# Shaping a nanobody against a HIT family hydrolase

The target is a HIT family diadenosine tetraphosphate hydrolase from Corynebacterium: MSSVFTKIINGELPARFVYRDEKCVAFLSIEPLRYGHTLVVPVEEVDKWTDLDPETWAHLNAIALEIGGAINTAFDTPRTGYIIAGFDVPHTHIHLFPAEKMEDYDFAKAFDADATDPAAMDEAAARIRQHLGTDEEGKRN

The starting binder is a nanobody (VHH), numbered, like the target, sequentially along its chain: QLQLVESGGGLVQAGGSMRLSCAASRNIRYFEMGWHRQAPGKQRELVAKIVADLADYADSVKGRFTISRDNTKNTVYLQMNSLKVEDTAVYYCAATGISGRSSYWGQGTQVTVSS

The site consists mostly of loops. The binder's CDR2 lies against the target's N-terminal stretch, at M1, S2, K7, E12 and L13. CDR1 meets target I30 and D112 to D114, while CDR3 reaches target V4, S29 to E31, D88, F107 and A110.

The structures are computed, so every effect on binding is a prediction, not a measurement. Each mutant is compared with the incumbent, the best design so far.

## Around the three binding loops

Binder L54 rests against target K7, E12 and L13, while binder D56 touches M1 and forms a salt bridge with K7. Is L54T/D56V favourable or unfavourable for binding?

Prediction: Strongly unfavourable. The mutant has no reliable bound arrangement. It gives up both nonpolar bulk and a charge partner for target K7, and either loss could be responsible.

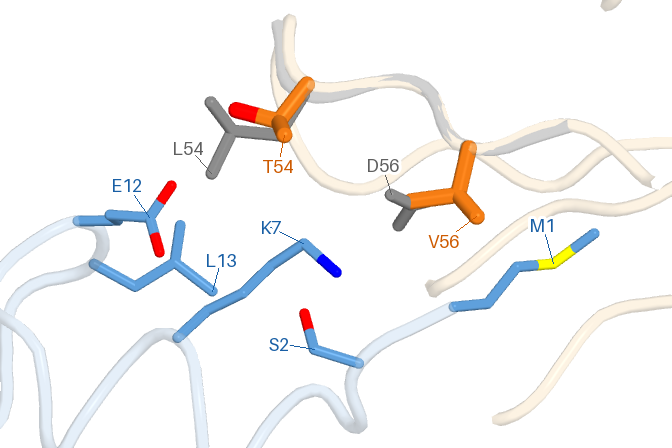
L54T/D56V laid onto the incumbent's pose near target M1, K7, E12 and L13, with old side chains gray, new ones orange and target residues blue. Throughout, dashed lines are the polar contacts of just the one model drawn; a bond that most other predictions lack is treated as absent in the text.

In CDR3, I98 sits against target V4 and I30, and G100 just grazes target D88, V89 and H93. Does I98F/G100N help or harm binding?

Prediction: It harms it badly. No dependable complex emerges. Both residues grow, which may crowd the loop, but their effects cannot be separated.

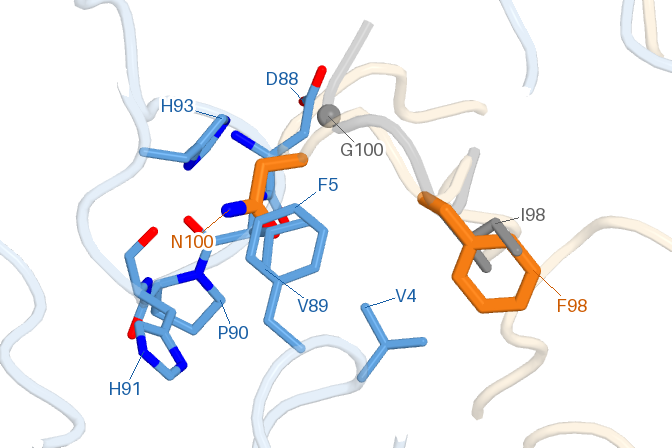
I98F/G100N laid onto the incumbent's pose, with target V4, F5, D88, V89 and H93.

Binder R29, in CDR1, has no lasting contact with the target. Is R29G expected to enhance or reduce affinity?

Prediction: It is expected to reduce it sharply. The glycine makes no steady contact either, and binder R101 loses its hydrogen bond to the backbone of target F107. Local contacts do not explain this; perhaps glycine makes CDR1 too flexible.

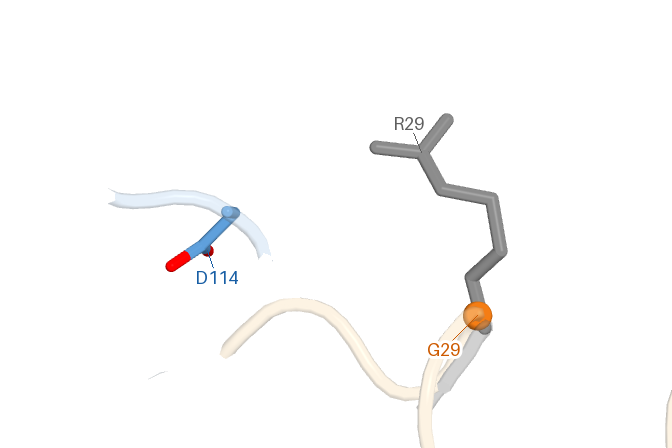
R29G, shown with target D114.

Binder E32, also in CDR1, only brushes target V4. Could E32Q cost the binder some of its grip?

Prediction: Yes, the grip loosens greatly. The binder can no longer be placed with confidence. Glutamine keeps roughly the same shape, so the charge may matter, though the faint contact does not tell us why.

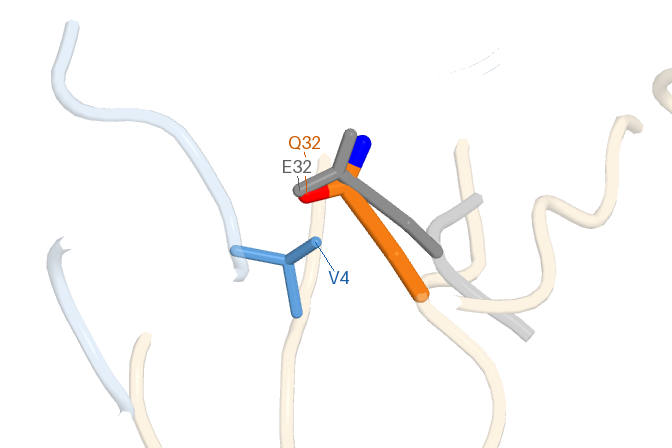
E32Q, shown with target V4.

Return to binder D56, which touches target M1 and pairs with K7. After D56K, does the binder attach better than before?

Prediction: No, it attaches far less well. There is no trustworthy pose to inspect, but a lysine facing target K7 would plausibly turn attraction into repulsion.

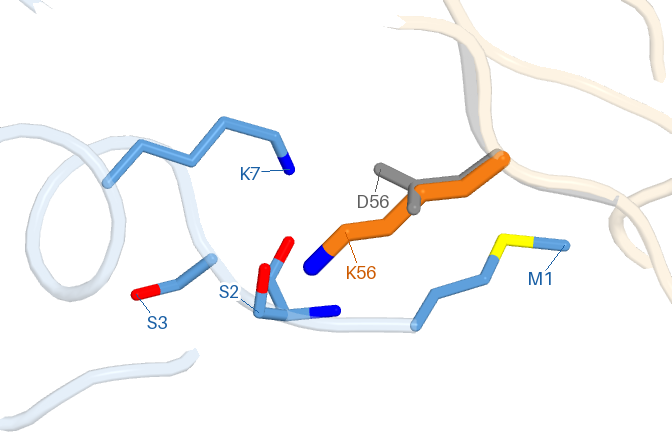
D56K laid onto the incumbent's pose, with target M1, S2, S3 and K7.

Binder Y30 lies against target I30, A113 and D114, and binder I98 against target V4 and I30. Is Y30H/I98L favourable or unfavourable for binding?

Prediction: Favourable, and this mutant becomes the incumbent. Binder H30 keeps the contact with A113 and hydrogen-bonds to D114. Binder L98 still meets V4 and I30, and its backbone now hydrogen-bonds to target E31. Histidine may suit the acidic neighbour, and leucine may let the loop settle differently, but neither mutation can be credited alone.

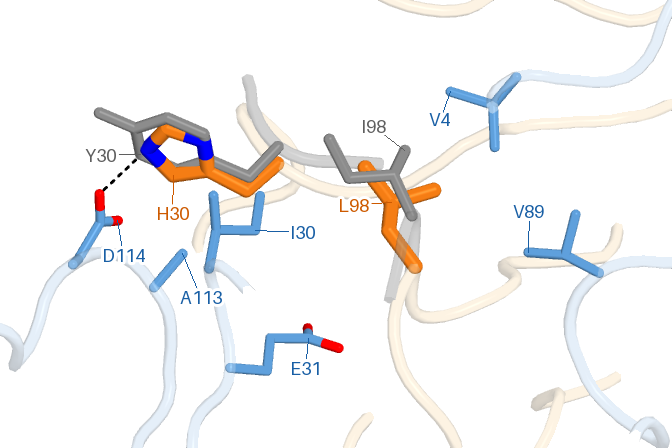
Y30H/I98L, shown with target V4, I30, E31, A113 and D114.

## The target's N-terminus and the D88 loop

Binder K49 touches target M1 and hydrogen-bonds to the backbone of S2, close to the like charge of K7. Binder S103 has no stable contact in this incumbent. Does K49I/S103M help or harm binding?

Prediction: It harms it greatly. Binder I49 keeps M1 but loses the bond to S2, and M103 finds no steady partner. Binder H30 gains contact with target I30, but binder L54 and D56 let go of K7, and R101 of E31. The losses around CDR2 suggest K49I as a cause, without isolating it.

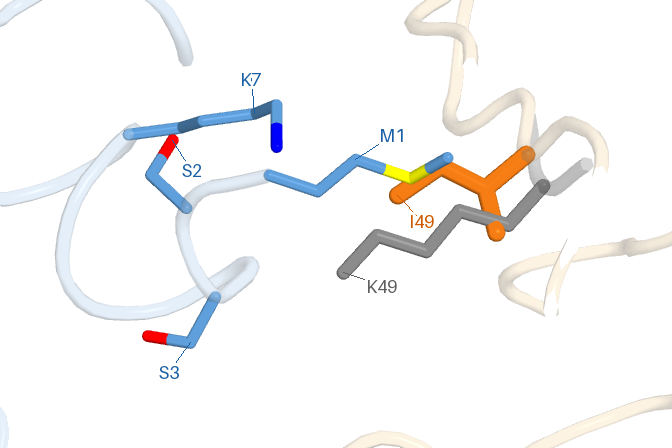
The K49I mutation, shown with target M1, S2, S3 and K7.

Binder T96, in CDR3, leans on target D88. Should we expect T96I to enhance or reduce affinity?

Prediction: It should enhance it, and T96I is carried forward. Binder I96 still leans on D88, while binder S103 regains a hydrogen bond to D88 and S99 gains contact with target E31. A side chain with more hydrocarbon may fill the space better and steady the rest of the loop.

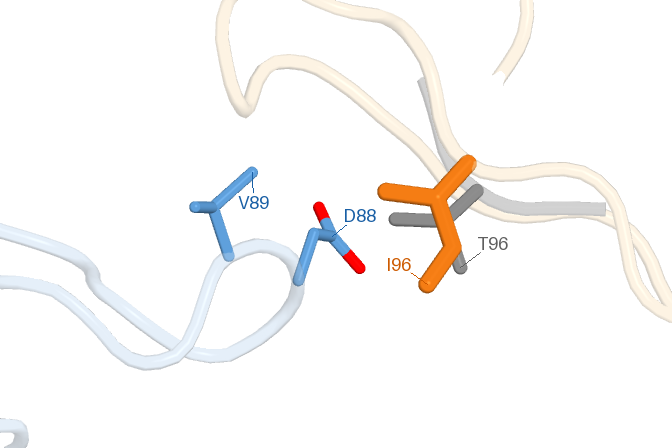
T96I, shown with target D88 and V89.

In the new incumbent, D56 retains its contact with target M1 and its salt bridge to K7. Could D56Y cost the binder some grip?

Prediction: Yes, a great deal. No convincing bound pose is found. Tyrosine offers a broad surface but no negative charge, and bulk apparently cannot stand in for the salt bridge.

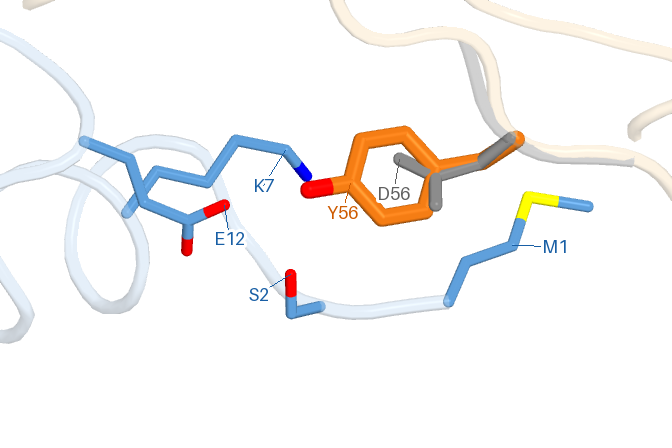
D56Y laid onto the incumbent's pose, with target M1, S2, K7 and E12.

Binder K49 still reaches target M1 and the S2 backbone, beside K7. Does the binder attach better after K49F?

Prediction: No, much less well. The ring lies against target M1 and K7, but the bond to S2 is gone. Binder V51 and L54 lose contact with K7, and S99 no longer presses on E31. Relieving the like-charge pairing seems not to make up for a lost hydrogen bond and disturbed neighbours.

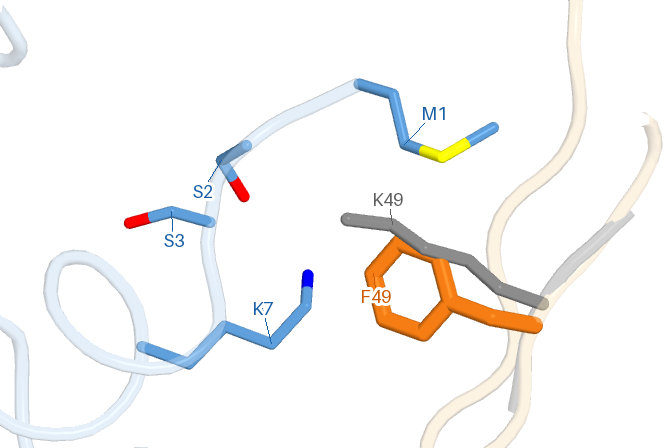
K49F, shown with target M1, S2, S3 and K7.

Consider binder D56 against target M1 and K7 once more, now with Y30H/T96I/I98L in place. Is D56K favourable or unfavourable here?

Prediction: Strongly unfavourable, again without a credible pose. The gains in other loops do not offset what is probably repulsion from target K7.

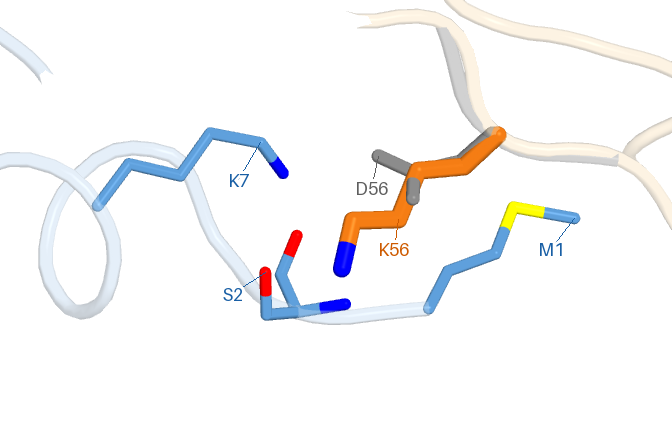
D56K laid onto this incumbent's pose, with target M1, S2 and K7.

## CDR3 and the surface around target E31

Binder G100 lightly skirts target F5, E31, D88, V89, H93 and H95. Does G100W help or harm binding?

Prediction: It harms it severely. Binder W100 touches target H95, F107 and A110, hydrogen-bonds to the E31 backbone, and bonds to D88 through its own backbone. Yet binder S99 loses its packing against target S29 and its backbone-mediated bonds with I30 and E31. The large ring probably wins its contacts by displacing a more valuable neighbour.

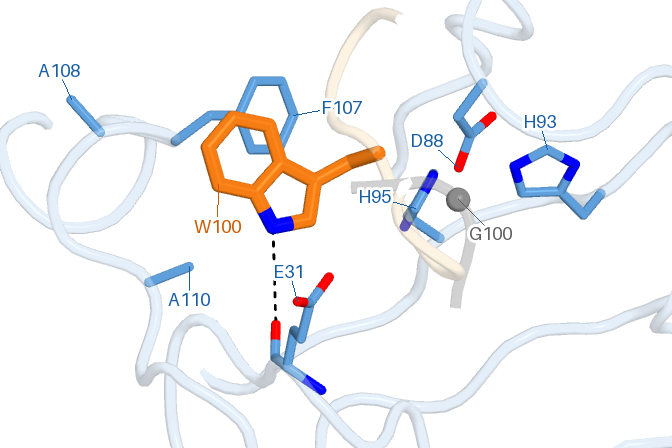
G100W, shown with target E31, D88, H95, F107 and A110.

Binder S99 nestles against target S29 and E31, hydrogen-bonding to S29, to the I30 backbone and, through its own backbone, to E31. Binder K49 holds target M1 and S2. Is K49R/S99D expected to enhance or reduce affinity?

Prediction: It is expected to reduce it greatly. Binder R49 keeps the lysine's contacts, though V51 and L54 slip off target K7. Binder D99 keeps S29 and touches L39, but loses the bonds to I30 and E31 and puts its negative charge beside E31. Binder R101 gains a salt bridge with E31 and loses its bond to the A110 backbone. Charge repulsion, a disturbed CDR2 or both could be at work.

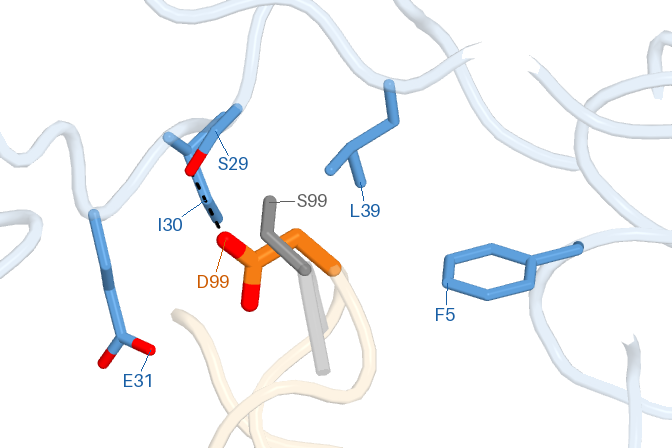
The S99D mutation, shown with target S29, I30, E31 and L39.

Binder R101 touches target E31 and A110, hydrogen-bonds to the backbones of F107 and A110, and forms a salt bridge with D112. Could R101I cost the binder some of its grip?

Prediction: No, the grip tightens, and this mutant is the new incumbent. Binder I101 gives up those polar bonds and fits against target E31, H95, F107 and A110. Binder S102 gains a hydrogen bond to E31, while S99 stops packing against it. The target's rings and alanine plausibly suit a compact nonpolar side chain, which also costs less to take out of water than arginine.

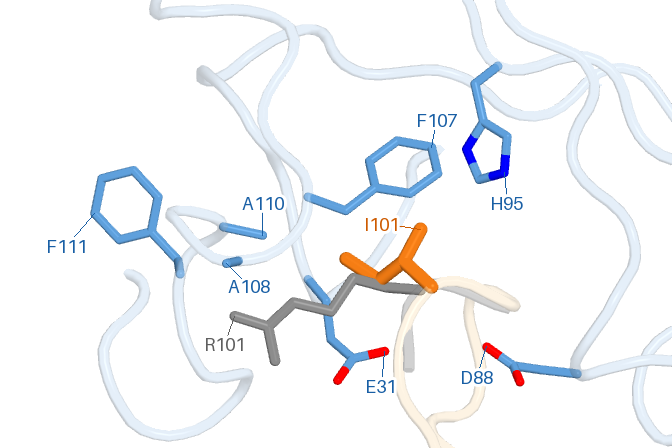
R101I, shown with target E31, H95, F107 and A110.

Binder I96 rests on target D88. Does the binder attach better after I96K?

Prediction: No, about as before, so I96 stays. The lysine hydrogen-bonds to the backbone of D88 without forming a salt bridge. Binder L98 picks up target V4, and S99 loses its backbone bond to E31. These changes may cancel, and lysine's long hydrocarbon stem may serve much as isoleucine does.

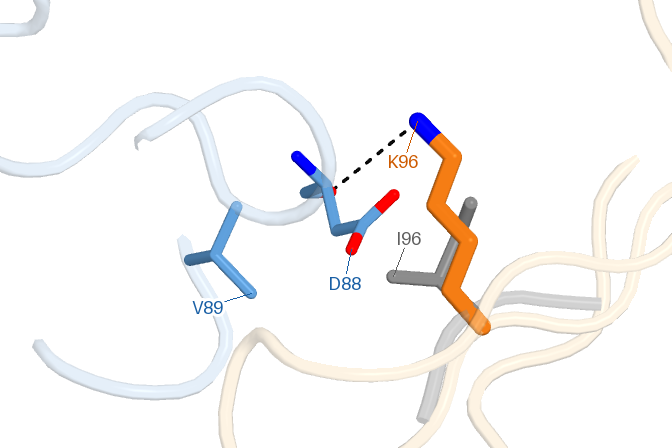
I96K, shown with target D88 and V89.

In the incumbent, S99 still hydrogen-bonds along target S29, I30 and E31. Is S99R favourable or unfavourable for binding?

Prediction: Very unfavourable. Binder R99 forms salt bridges with target E31 and D112 and touches A110, while the binder's backbone gains bonds to H95 and D88. But the serine's bonds vanish, binder I101 and S102 lose E31, and S103 loses D88. The likely lesson is that new salt bridges cannot replace the close fit a small residue allows here.

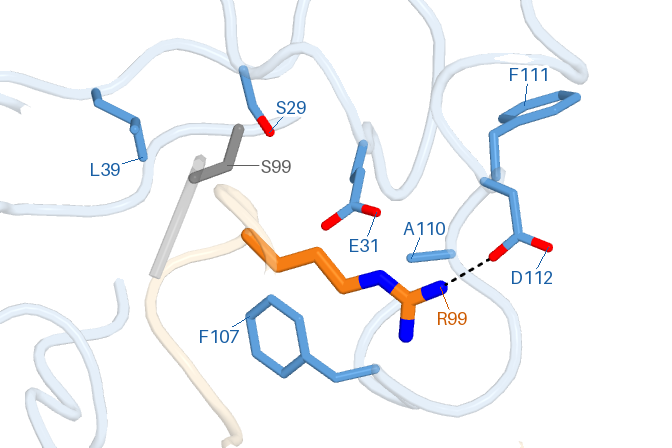
S99R, shown with target S29, E31, A110 and D112.

## CDR2 beside target M1 and L13

Binder K49 lies along target M1 and bonds to the S2 backbone, with K7 nearby. Does K49S help or harm binding?

Prediction: It harms it. Binder S49 hardly reaches M1 and makes no bond to S2. Serine is polar, but presumably too short to span the gap.

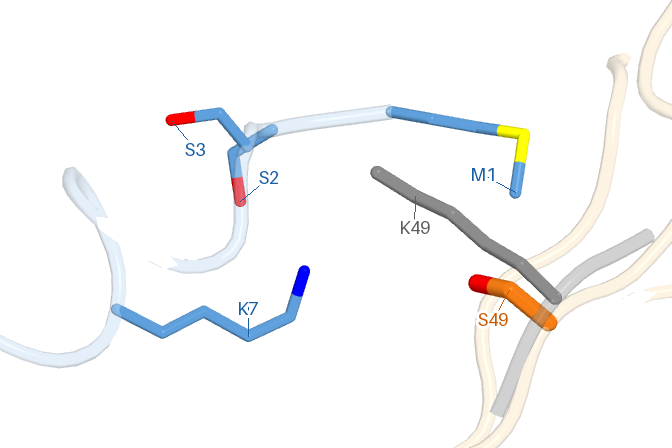
K49S, shown with target M1, S2, S3 and K7.

Binder A52 makes only glancing contact with target L13. Is A52M expected to enhance or reduce affinity?

Prediction: It is expected to do neither, and A52 stays. The methionine settles against L13, and binder L98 gains contact with target V4. The added packing may be too peripheral to repay the cost of ordering a flexible side chain.

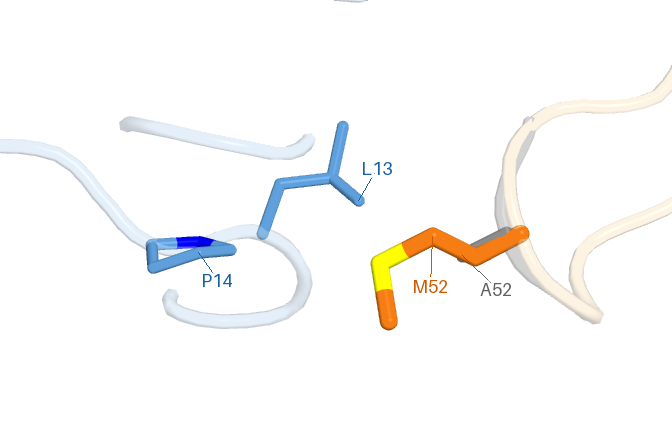
A52M, shown with target L13 and P14.

## The whole interface

The best design carries Y30H/T96I/I98L/R101I: QLQLVESGGGLVQAGGSMRLSCAASRNIRHFEMGWHRQAPGKQRELVAKIVADLADYADSVKGRFTISRDNTKNTVYLQMNSLKVEDTAVYYCAAIGLSGISSYWGQGTQVTVSS

It is predicted to bind far better than the starting nanobody, and its interface is modelled with confidence.

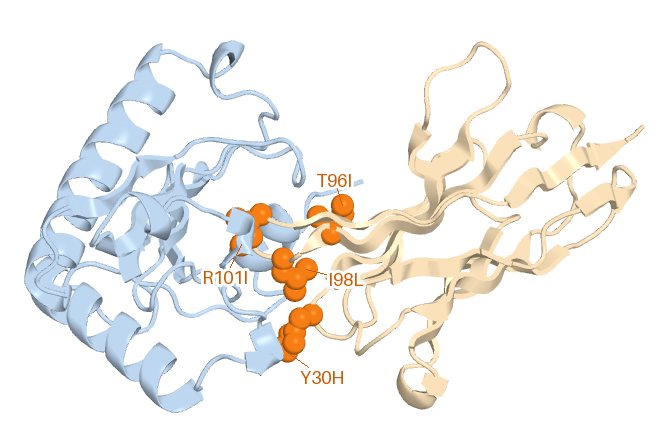
The final complex, with the target pale blue, the binder pale orange and the side chains of Y30H/T96I/I98L/R101I as orange spheres.

What does this target want from a binder? At its N-terminus, the predictions favour an acidic binder D56 opposite target K7, and a long hydrogen-bond donor, binder K49, reaching the S2 backbone. Binder L46, V51 and L54 supply nonpolar packing around them.

In CDR3, they favour small residues at S99 and G100, flanked by aliphatic ones: I96 against target D88, L98 against I30, and I101 against H95, F107 and A110. Position 96 also tolerates lysine. Binder S99 bonds along target S29 to E31, while S102 and S103 add hydrogen bonds around E31 and D88.

In CDR1, the favoured design answers the target's acidic patch with R26 paired to D112, and R29 and H30 engaging D114. The salt bridge from R29, absent at the start, may be a reason to keep that arginine. The evidence for binder H30 and L98 applies only to the pair.

The predictions argue against removing the charge of binder D56 or E32, putting glycine at 29, making 49 short or hydrophobic, and forcing bulk into 99 or 100. A new contact is worth little here if it displaces the ones that seat the loops.